Designing an antibody Fv against the quinol monooxygenase YgiN

An arginine stood out among the many acidic side chains of the helical site on YgiN, a quinol monooxygenase from Streptomycetaceae. All structures and binding effects described here were computed, and none was measured.

Target sequence: MSVVVTAVVHPKQGKLEEALAAYGRYIDAVHAEPGCELYALHTDGSSIVVIEKWASRADLDAHAKGEVLAALGPELDALRERPADVTVLEPRPAGGGRGAL

Starting antibody Fv: VH: EVQLQESGPSLVKPSQTLSLTCSVTGDFNIFTPRSWIRKFPGNKLEYMGYIYSTDFTLYHPSLKSRISITRDTSKNQYYLQLNSVTTEDTATYYCASYNVYVWGAGTTVTVSS VL: DIVLTQSPATLSVTPGDSVSLSCRASQSIFSFLHWYQQKSHESPRLLIKYAKKLESGIPSRFSGSGSGTDFTLSINSVETEDFGMYFCQQPLHKLVTFGGGTKLEIK

Modelled complex:
């Protein structure tokens, strides 16, 4: 079954744009990973929220161990105050297409 | 389709500032990396730097004392300034987007007395 | 900084020959390597992304292989339009770097 993920990243003061740029350099590579249905960057001006959808939990687990995070993770560690707040969610679609990711 | 077009002088004298413009059509996303790259005589490529947003740039360390990359989002243009040029800055200059997937046509700049 | 070393510097061939171009990285870049072609008076054209992924519209005689530090671009049966410069490029490090290039020329 598909899974949805929210990852909330807390950049160090003055590092928001650099952190977003780091994600931007790898985003195409994440989109090419098996089972990636959505990987989308958002910000409220101080935090980064990544909204993700993966075709299966196995695809998410492979992403977590994959080359892209192996390269991106250390770069983000230098730019953030603490580890990202990651939540794995079960989709509960409702209504038509507007009620599903 | 995204298209990039460089414009500016083809000849600059030593010690002057080289100023180039890149005009972008077909993409107004300000979060797309906008780069400058140059090719020297002898076919060596050098990535000069990029701008990601109004507040973040990253430059080649050998250039950081004399390079500036800026943009005007209302015109969908971005700019290169390279101060204190020498004959070693003679090159073909390219603007590029999407972390160098899309390249402009290039403009040749000669630095000569 | 990640240094990309391309070899040979020049490769002289007859159309119909099959060739391989090498790119070596100074440290592992996983599969994060792109290949570009540049013909005279043209801007670079992307051929292959992520070591092995052929870009849309690029002829199937082009292929890429390798991971880590050693990468190869192969051209099966070179055609006259293939002559020009070939560059490898890594996007992994904060600052993009290019190889020194290989010139593919007619013998």
């Amino acid at each position: 079954m598909s899974v949805v993920v929210t990852a909330v990243v807390h950049p160090k003061q003055g590092k928001l744009e650099e952190a977003l740029a780091a994600y931007g350099r790898y985003i195409d590579a994440v989109h090419a990973e098996p089972g990636c249905e959505l990987y989308a960057l958002h910000t409220d001006g101080s935090s980064i929220v990544v909204i993700e959808k993966w075709a299966s939990r196995a695809d998410l687990d492979a992403h977590a161990k994959g080359e892209v995070l192996a390269a991106l993770g250390p770069e983000l560690d230098a730019l953030r105050e603490r580890p990202a707040d990651v939540t794995v969610l079960e989709p509960r679609p409702a209504g038509g297409g507007r009620g599903a990711l | 389709e995204v298209q990039l077009q460089e414009s500016g002088p083809s000849l600059v004298k030593p010690s002057q500032t080289l100023s180039l413009t890149c005009s972008v059509t077909g993409d107004f996303n300000i979060f797309t990396p906008r780069s400058w790259i140059r090719k020297f005589p002898g076919n060596k490529l050098e990535y000069m730097g990029y701008i990601y947003s109004t507040d973040f740039t990253l430059y080649h360390p050998s250039l950081k004392s004399r390079i500036s990359i800026t943009r005007d989002t209302s015109k969908n243009q971005y700019y290169l300034q390279l101060n204190s040029v020498t004959t070693e800055d003679t090159a073909t200059y390219y603007c590029a987007s999407y972390n160098v997937y899309v390249w402009g046509a290039g403009t040749t700049v000669t630095v000569s007395s | 900084d990640i240094v990309l070393t391309q070899s040979p510097a020049t490769l002289s061939v007859t159309p119909g020959d099959s060739v391989s171009l090498s790119c070596r990285a100074s440290q592992s870049i996983f599969s994060f390597l792109h290949w570009y072609q540049q013909k005279s008076h043209e801007s670079p054209r992307l051929l292959i992304k992520y070591a092995k992924k052929l870009e849309s519209g690029i002829p199937s005689r082009f292929s890429g292989s390798g991971s880590g530090t050693d990468f190869t671009l192969s051209i099966n049966s070179v055609e006259t339009e293939d002559f020009g410069m070939y560059f490898c490029q890594q996007p992994l490090h904060k600052l993009v770097t290019f190889g020194g290039g290989t010139k593919l020329e007619i013998k």

Antibody residues carry the prefix H: (heavy chain) or L: (light chain), target residues carry none, and numbering is sequential along each chain. Initially, CDR-H2 lay along E17, E18, L20 and A21 and reached the arginine, R25, while the light chain covered Y26, A29 and the stretch from E67 to E75. Each variant was compared with the template, the best design up to that point.

1. L:F30M + L:H93G replaced a CDR-L1 phenylalanine lying against E67, A70 and A71 and a CDR-L3 histidine that grazed R25. The variant came out ahead in the prediction and became the template. L:M30 kept only E67, but the backbone of L:G93 formed hydrogen bonds with R25 and Y26, while L:L92 gave up its bond to Y26. Glycine may have let the loop settle closer, although the substitutions were not tested separately.

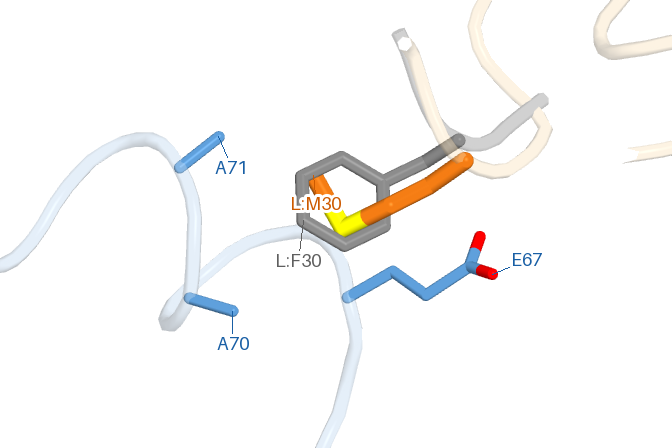
L:F30M beside E67, A70 and A71, with the old side chain in gray, the new one in orange and target residues in blue. These views use one predicted model apiece and draw its polar contacts as dashes; only those that persist from model to model count as bonds in the text.

2. H:F56M + L:G93P changed the CDR-H2 ring covering E17, E18 and A21 and the glycine bonded to R25 and Y26. This variant ranked far lower, and the template stood. It could not be placed reliably on the target. Methionine lacks a flat aromatic face, and proline restricts the backbone and has no amide hydrogen to donate, so either could have contributed.

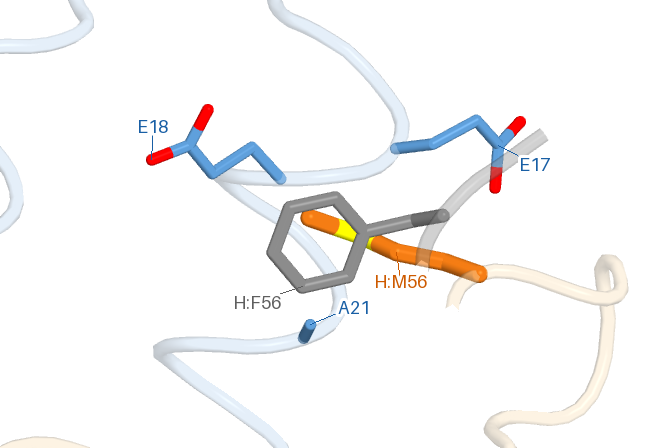
H:F56M with E17, E18 and A21.

3. H:D55S substituted a CDR-H2 aspartate that rested against E17. The result was a better predicted binder and was carried forward. Serine made no lasting target contact, while H:P33 now met G24. The likely benefit was relief of repulsion between neighboring carboxylates: removing an unfavorable contact can be enough.

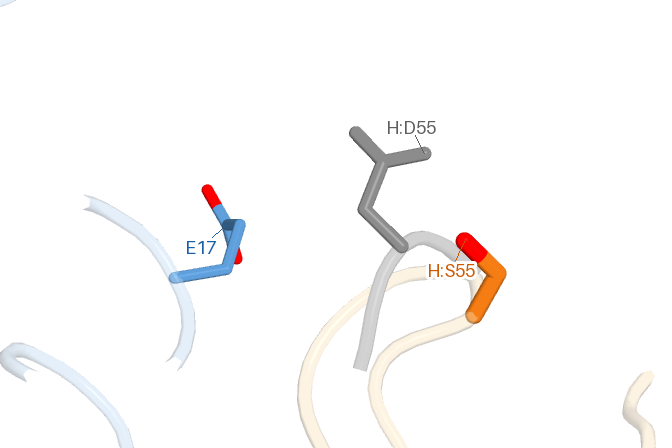
H:D55S near E17.

4. H:S53N + H:F56W enlarged both the serine hydrogen-bonded to E17 and the ring over E17, E18 and A21. The pair was expected to hurt binding and was dropped. Both new residues kept their predecessors' contacts, but H:Y98 lost touch with R25. The added bulk may have shifted the fit, though the contacts did not clearly explain the decline.

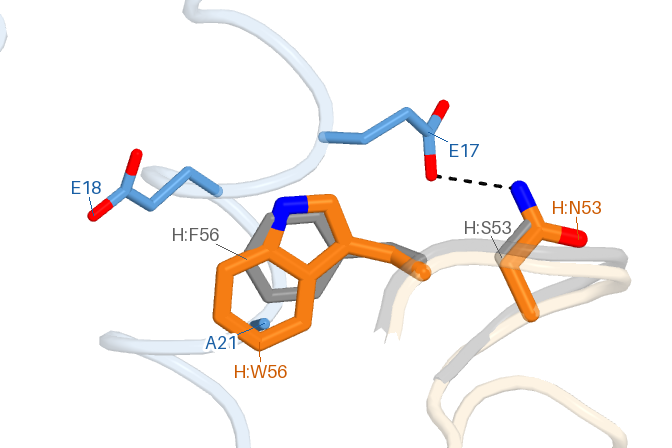
H:S53N + H:F56W with E17, E18 and A21.

5. H:Y98I + H:N99F altered CDR-H3, where the tyrosine leaned on R25 and the asparagine brushed D28. Expected to be a stronger binder, this variant became the template. H:I98 made no steady contact, and H:F99 took over at R25. H:Y101 also reached D28, and L:Y50 gained a hydrogen bond to it. An aromatic face suits arginine's flat, charged end, and moving the ring along the loop may have improved the fit around both R25 and D28.

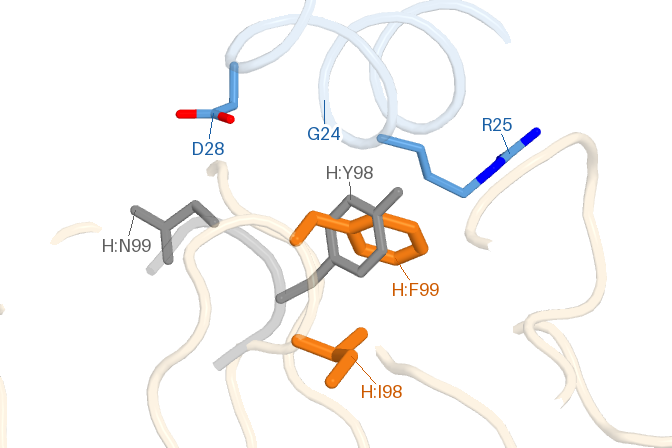
H:Y98I + H:N99F with G24, R25 and D28.

6. L:K94P replaced a CDR-L3 lysine that formed a salt bridge with E18 and touched E75. The predicted ranking was essentially unchanged, so the template kept its lysine. Proline only skimmed R25 and E75. The salt bridge apparently added little, as often happens when water competes for the charges.

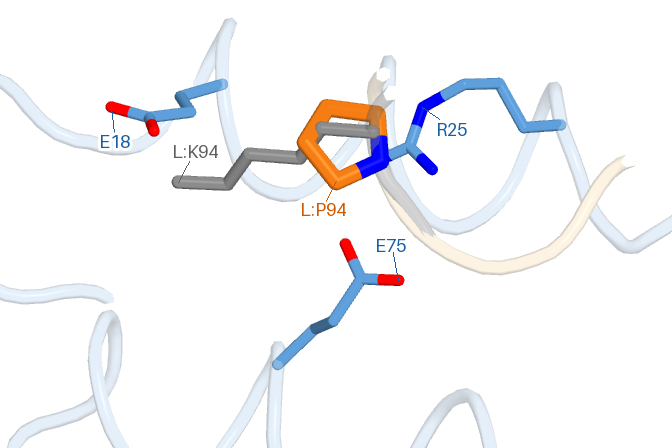
L:K94P with E18, R25 and E75.

7. H:P33V + H:Y52S + H:F99V changed residues that contacted G24, the L20 and A21 patch, and R25, respectively. The variant came out far behind in the prediction and was discarded. Both valines lay against R25, but H:S52 scarcely reached A21. The hydrogen bonds from H:S53 to E17 and from L:Y50 to D28 disappeared. Losing the large rings probably loosened the interface, though no single substitution could be blamed from this variant alone.

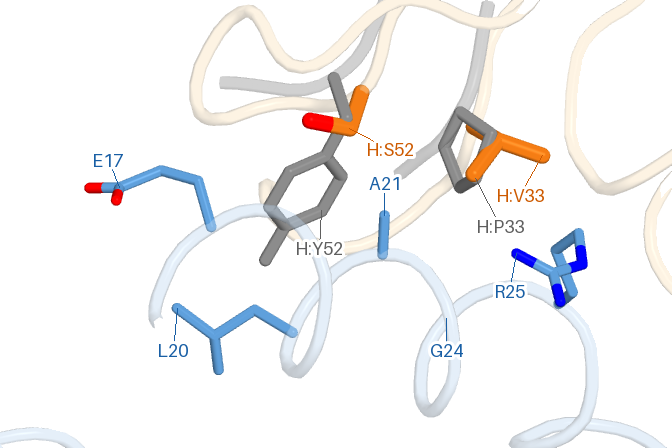
H:P33V + H:Y52S with E17, L20, A21, G24 and R25.

8. H:Y52S alone removed the CDR-H2 ring covering L20 and A21. It made a much poorer predicted binder and was not kept. No dependable binding position emerged. Serine was presumably too small and polar to cover this hydrophobic patch, and this substitution could account for much of the decline in variant 7.

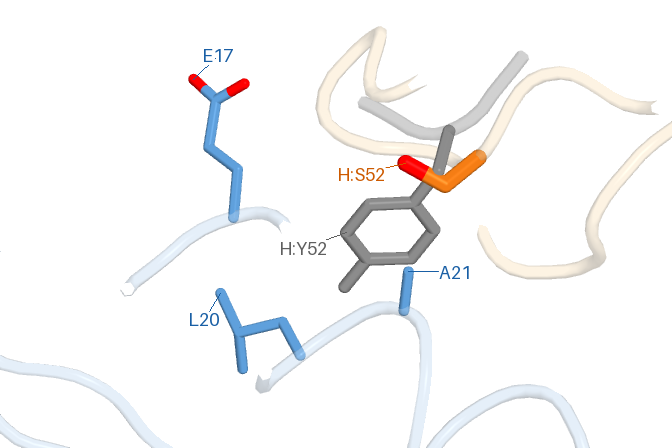
H:Y52S with E17, L20 and A21.

9. H:Y52M + H:F56D + L:Y50N replaced the heavy-chain rings spanning E17 to A21 and a CDR-L2 tyrosine hydrogen-bonded to D28 and the backbone of A29. The combination ranked far lower and was set aside. Its placement was uncertain, so the reasons remained conjecture: aromatic cover was removed from both chains, and an aspartate was introduced where it could repel E17 and E18.

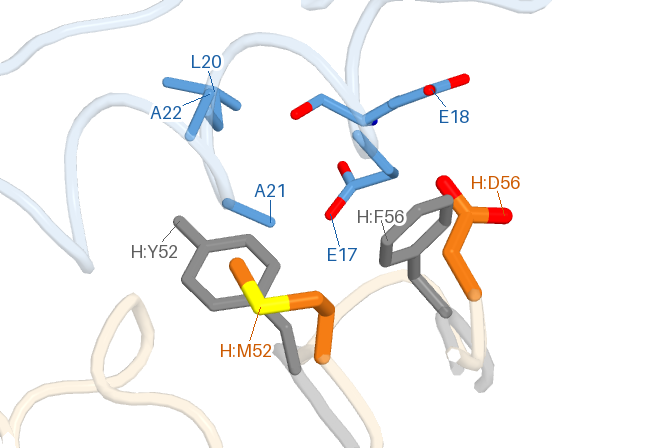
H:Y52M + H:F56D, laid onto the template's pose, with E17, E18, L20, A21 and A22.

10. H:Y52W + L:F32H exchanged the ring on L20 and A21 and a CDR-L1 ring that sat among Y26, E67, V68 and A71. The variant was expected to be a much weaker binder, leaving the template in place. The model found no convincing arrangement for the complex. Tryptophan may have been too bulky, or histidine too polar for its largely hydrophobic surroundings; aromatic character alone did not seem sufficient.

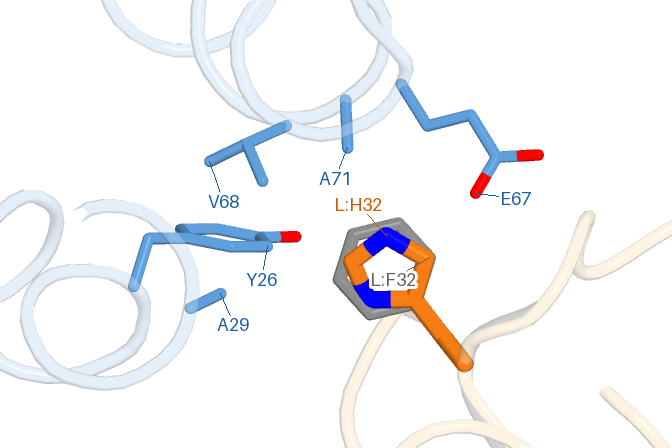
L:F32H, laid onto the template's pose, with Y26, A29, E67, V68 and A71.

11. H:Y50K + H:S53Y + L:F32A changed a CDR-H2 tyrosine that touched A21 and hydrogen-bonded to R25, the serine bonded to E17, and the ring beside Y26 and V68. Together they were expected to hurt greatly, and none was retained. The binding position was unresolved. Lysine could have repelled R25, tyrosine could have crowded E17, and alanine would have left a gap.

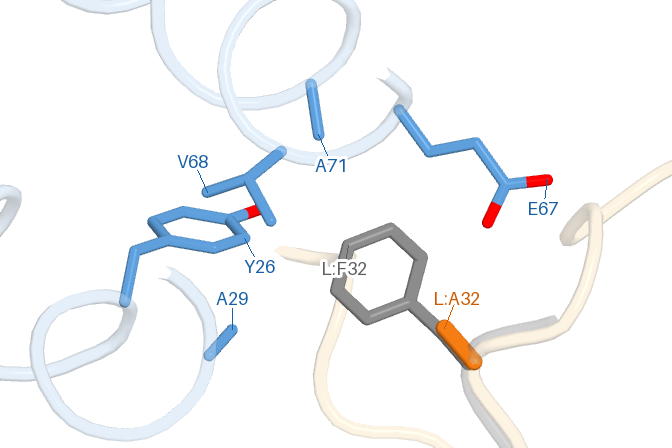
L:F32A, laid onto the template's pose, with Y26, A29, E67, V68 and A71.

12. H:F28S + H:P33I + L:P91G replaced a CDR-H1 phenylalanine with no steady target contact, the proline on G24, and a CDR-L3 proline that grazed Y26. The variant ranked higher and became the template. H:I33 spread across A21, G24 and R25, whereas H:S28 and L:G91 added no contacts. L:K94 traded its E18 salt bridge for contact with R25, and L:K53 lost a hydrogen bond to the backbone of A32. Isoleucine plausibly filled the space left by the target's small alanine and glycine, but its contribution was not isolated.

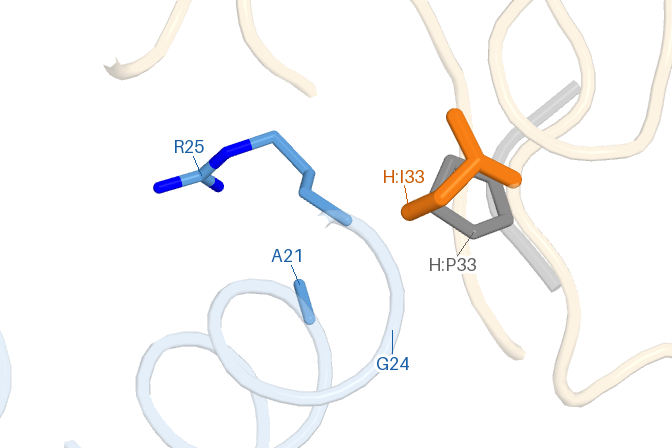
H:P33I with A21, G24 and R25.

13. H:F99I + L:S31D changed the ring on R25 and a CDR-L1 serine that bonded to E67 through both side chain and backbone. A far poorer predicted binder resulted, and it was dropped. Isoleucine hardly reached R25, and L:G93 lost its bond to that arginine. L:D31 put a negative charge beside E67 in place of the hydrogen bonds, probably creating the kind of repulsion relieved in variant 3.

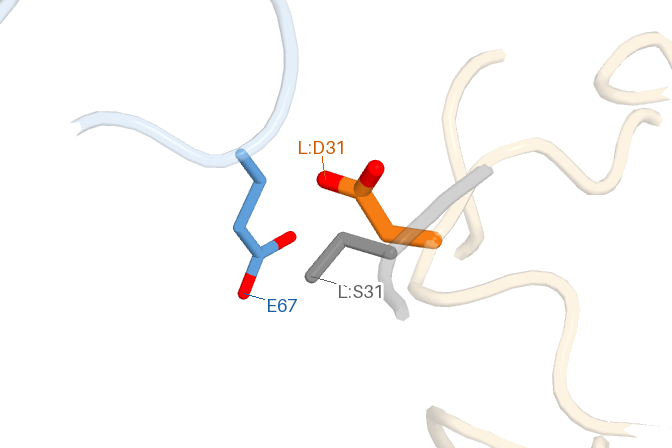
L:S31D beside E67.

14. L:G93Y put a large ring on the glycine whose backbone bonded to R25 and Y26. It came out behind in the prediction, so glycine stayed. Tyrosine kept the Y26 bond and reached A71, and the salt bridge from L:K94 to E18 returned, but the R25 bond was lost. A close backbone approach to R25 seemed to be worth more than these gains.

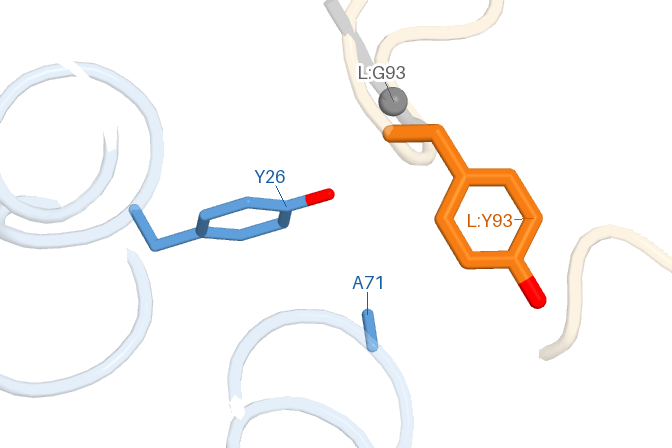
L:G93Y with Y26 and A71.

15. L:Y50F + L:G91I removed the hydroxyl from the tyrosine that bonded to D28 and A29 and lay over A29 and A32, and enlarged the glycine near Y26. The variant ranked about level with the template and was not adopted. L:F50 rested on D28, A29 and A32 without hydrogen bonds, and L:I91 still only grazed Y26. Unless the substitutions offset each other, the ring mattered more than its hydroxyl.

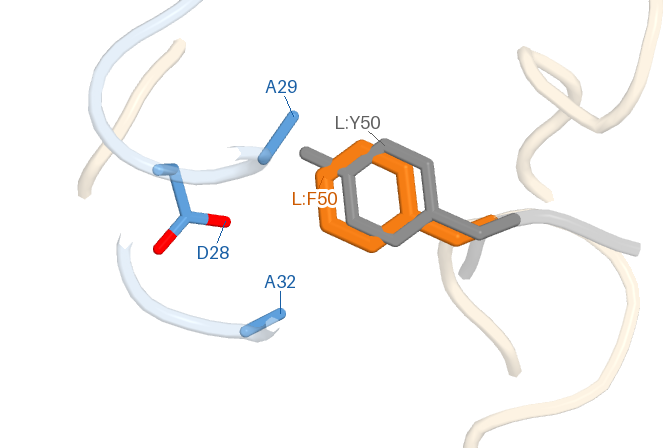
L:Y50F with D28, A29 and A32.

16. L:K49G + L:L92G removed a framework lysine's salt bridge to D28 and a CDR-L3 leucine in slight contact with Y26 and A71. Predicted binding was much weaker, and the template was retained. L:G49 had no steady contact, L:G92 just brushed R25 and Y26, and L:Y50 lost its bond to D28. The decline may have reflected the missing charge partner, an overly flexible loop with glycines at L:91 through L:93, or both.

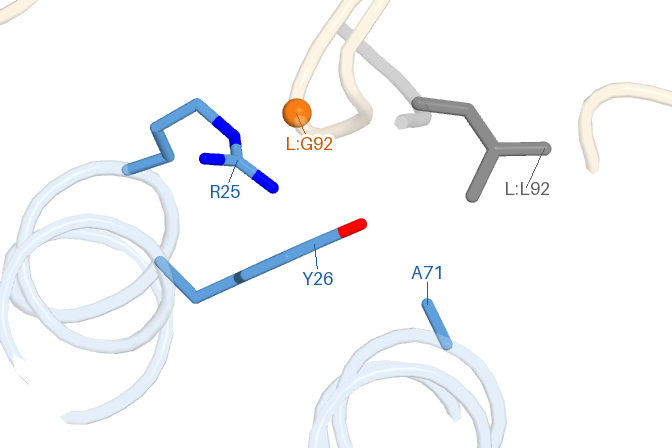
L:L92G with R25, Y26 and A71.

17. H:Y50I + H:F56L put aliphatic side chains in place of the tyrosine on A21 and R25 and the phenylalanine on E17, E18 and A21. The variant fell far behind in the prediction and was discarded. H:I50 lost steady contact, and H:L56 only skimmed its former neighbors. H:Y52 gained a hydrogen bond to R25 but left L20, and H:S53 lost its bond to E17. The rings appeared to support one another in holding CDR-H2 along the helix.

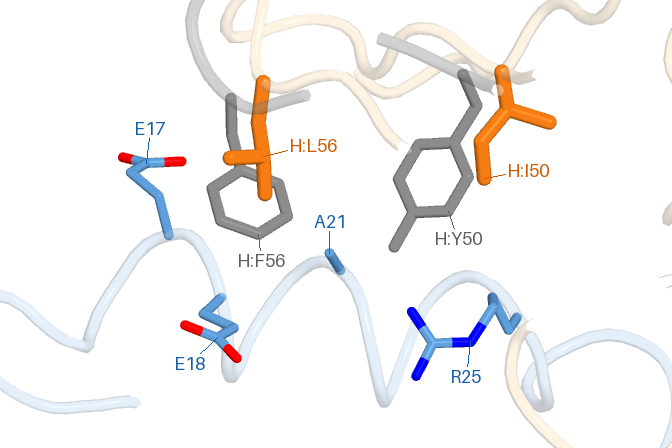
H:Y50I + H:F56L with E17, E18, A21 and R25.

18. H:F99M + L:M30G + L:G93P changed the ring on R25, the methionine on E67 and the glycine bonded to R25 and Y26. The variant ranked lower and was not kept. H:M99 maintained contact with R25, but L:G30 and L:P93 only brushed E67 and R25, respectively. New hydrogen bonds appeared from H:Y101 to D28, L:K53 to A32 and L:L92 to Y26. They apparently did not make up for the lost contacts, including the backbone bonds at L:93.

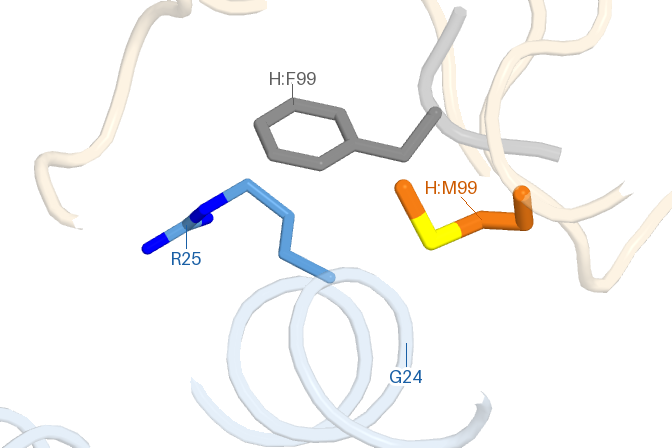
H:F99M with G24 and R25.

The best design overall was variant 12, which carried H:F28S + H:P33I + H:D55S + H:Y98I + H:N99F + L:F30M + L:P91G + L:H93G. It ranked far higher than the starting Fv, and its interface was predicted with confidence.

Final sequence: VH: EVQLQESGPSLVKPSQTLSLTCSVTGDSNIFTIRSWIRKFPGNKLEYMGYIYSTSFTLYHPSLKSRISITRDTSKNQYYLQLNSVTTEDTATYYCASIFVYVWGAGTTVTVSS VL: DIVLTQSPATLSVTPGDSVSLSCRASQSIMSFLHWYQQKSHESPRLLIKYAKKLESGIPSRFSGSGSGTDFTLSINSVETEDFGMYFCQQGLGKLVTFGGGTKLEIK

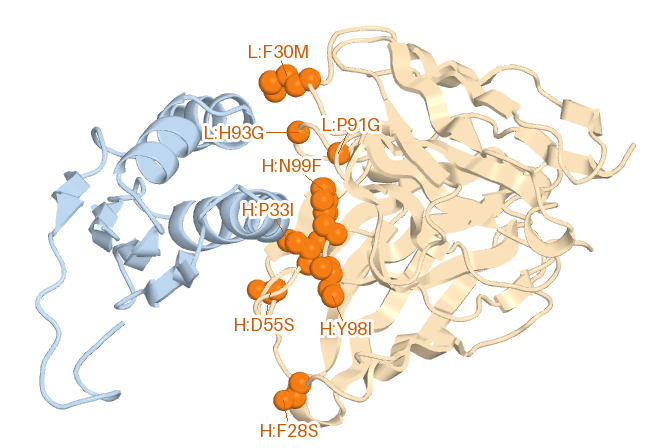
The final complex, with the target in pale blue, the binder in pale orange and side chains that differ from the start as orange spheres.

The predictions favored a binder that enclosed R25, with tyrosine at H:50, phenylalanine at H:99, isoleucine at H:33 and a glycine at L:93 whose backbone could approach closely. They also favored aromatic cover for the nearby hydrophobic surfaces: tyrosine at H:52 over L20 and A21, phenylalanine at H:56 over A21 and the adjacent glutamates, and phenylalanine at L:32 beside Y26 and V68. Among these positions, only H:52 and L:93 were tested singly, so the other preferences were less certain.

Acidic target residues were best met by small neutral partners, with serines at H:53 and H:55 near E17 and at L:31 near E67, and by lysine at L:49 opposite D28. The hydroxyl of L:Y50 and the charge of L:K94 appeared dispensable. The predictions argued against placing carboxylates beside the target's glutamates, shrinking or enlarging the CDR-H2 rings, and putting a bulky or rigid residue at L:93.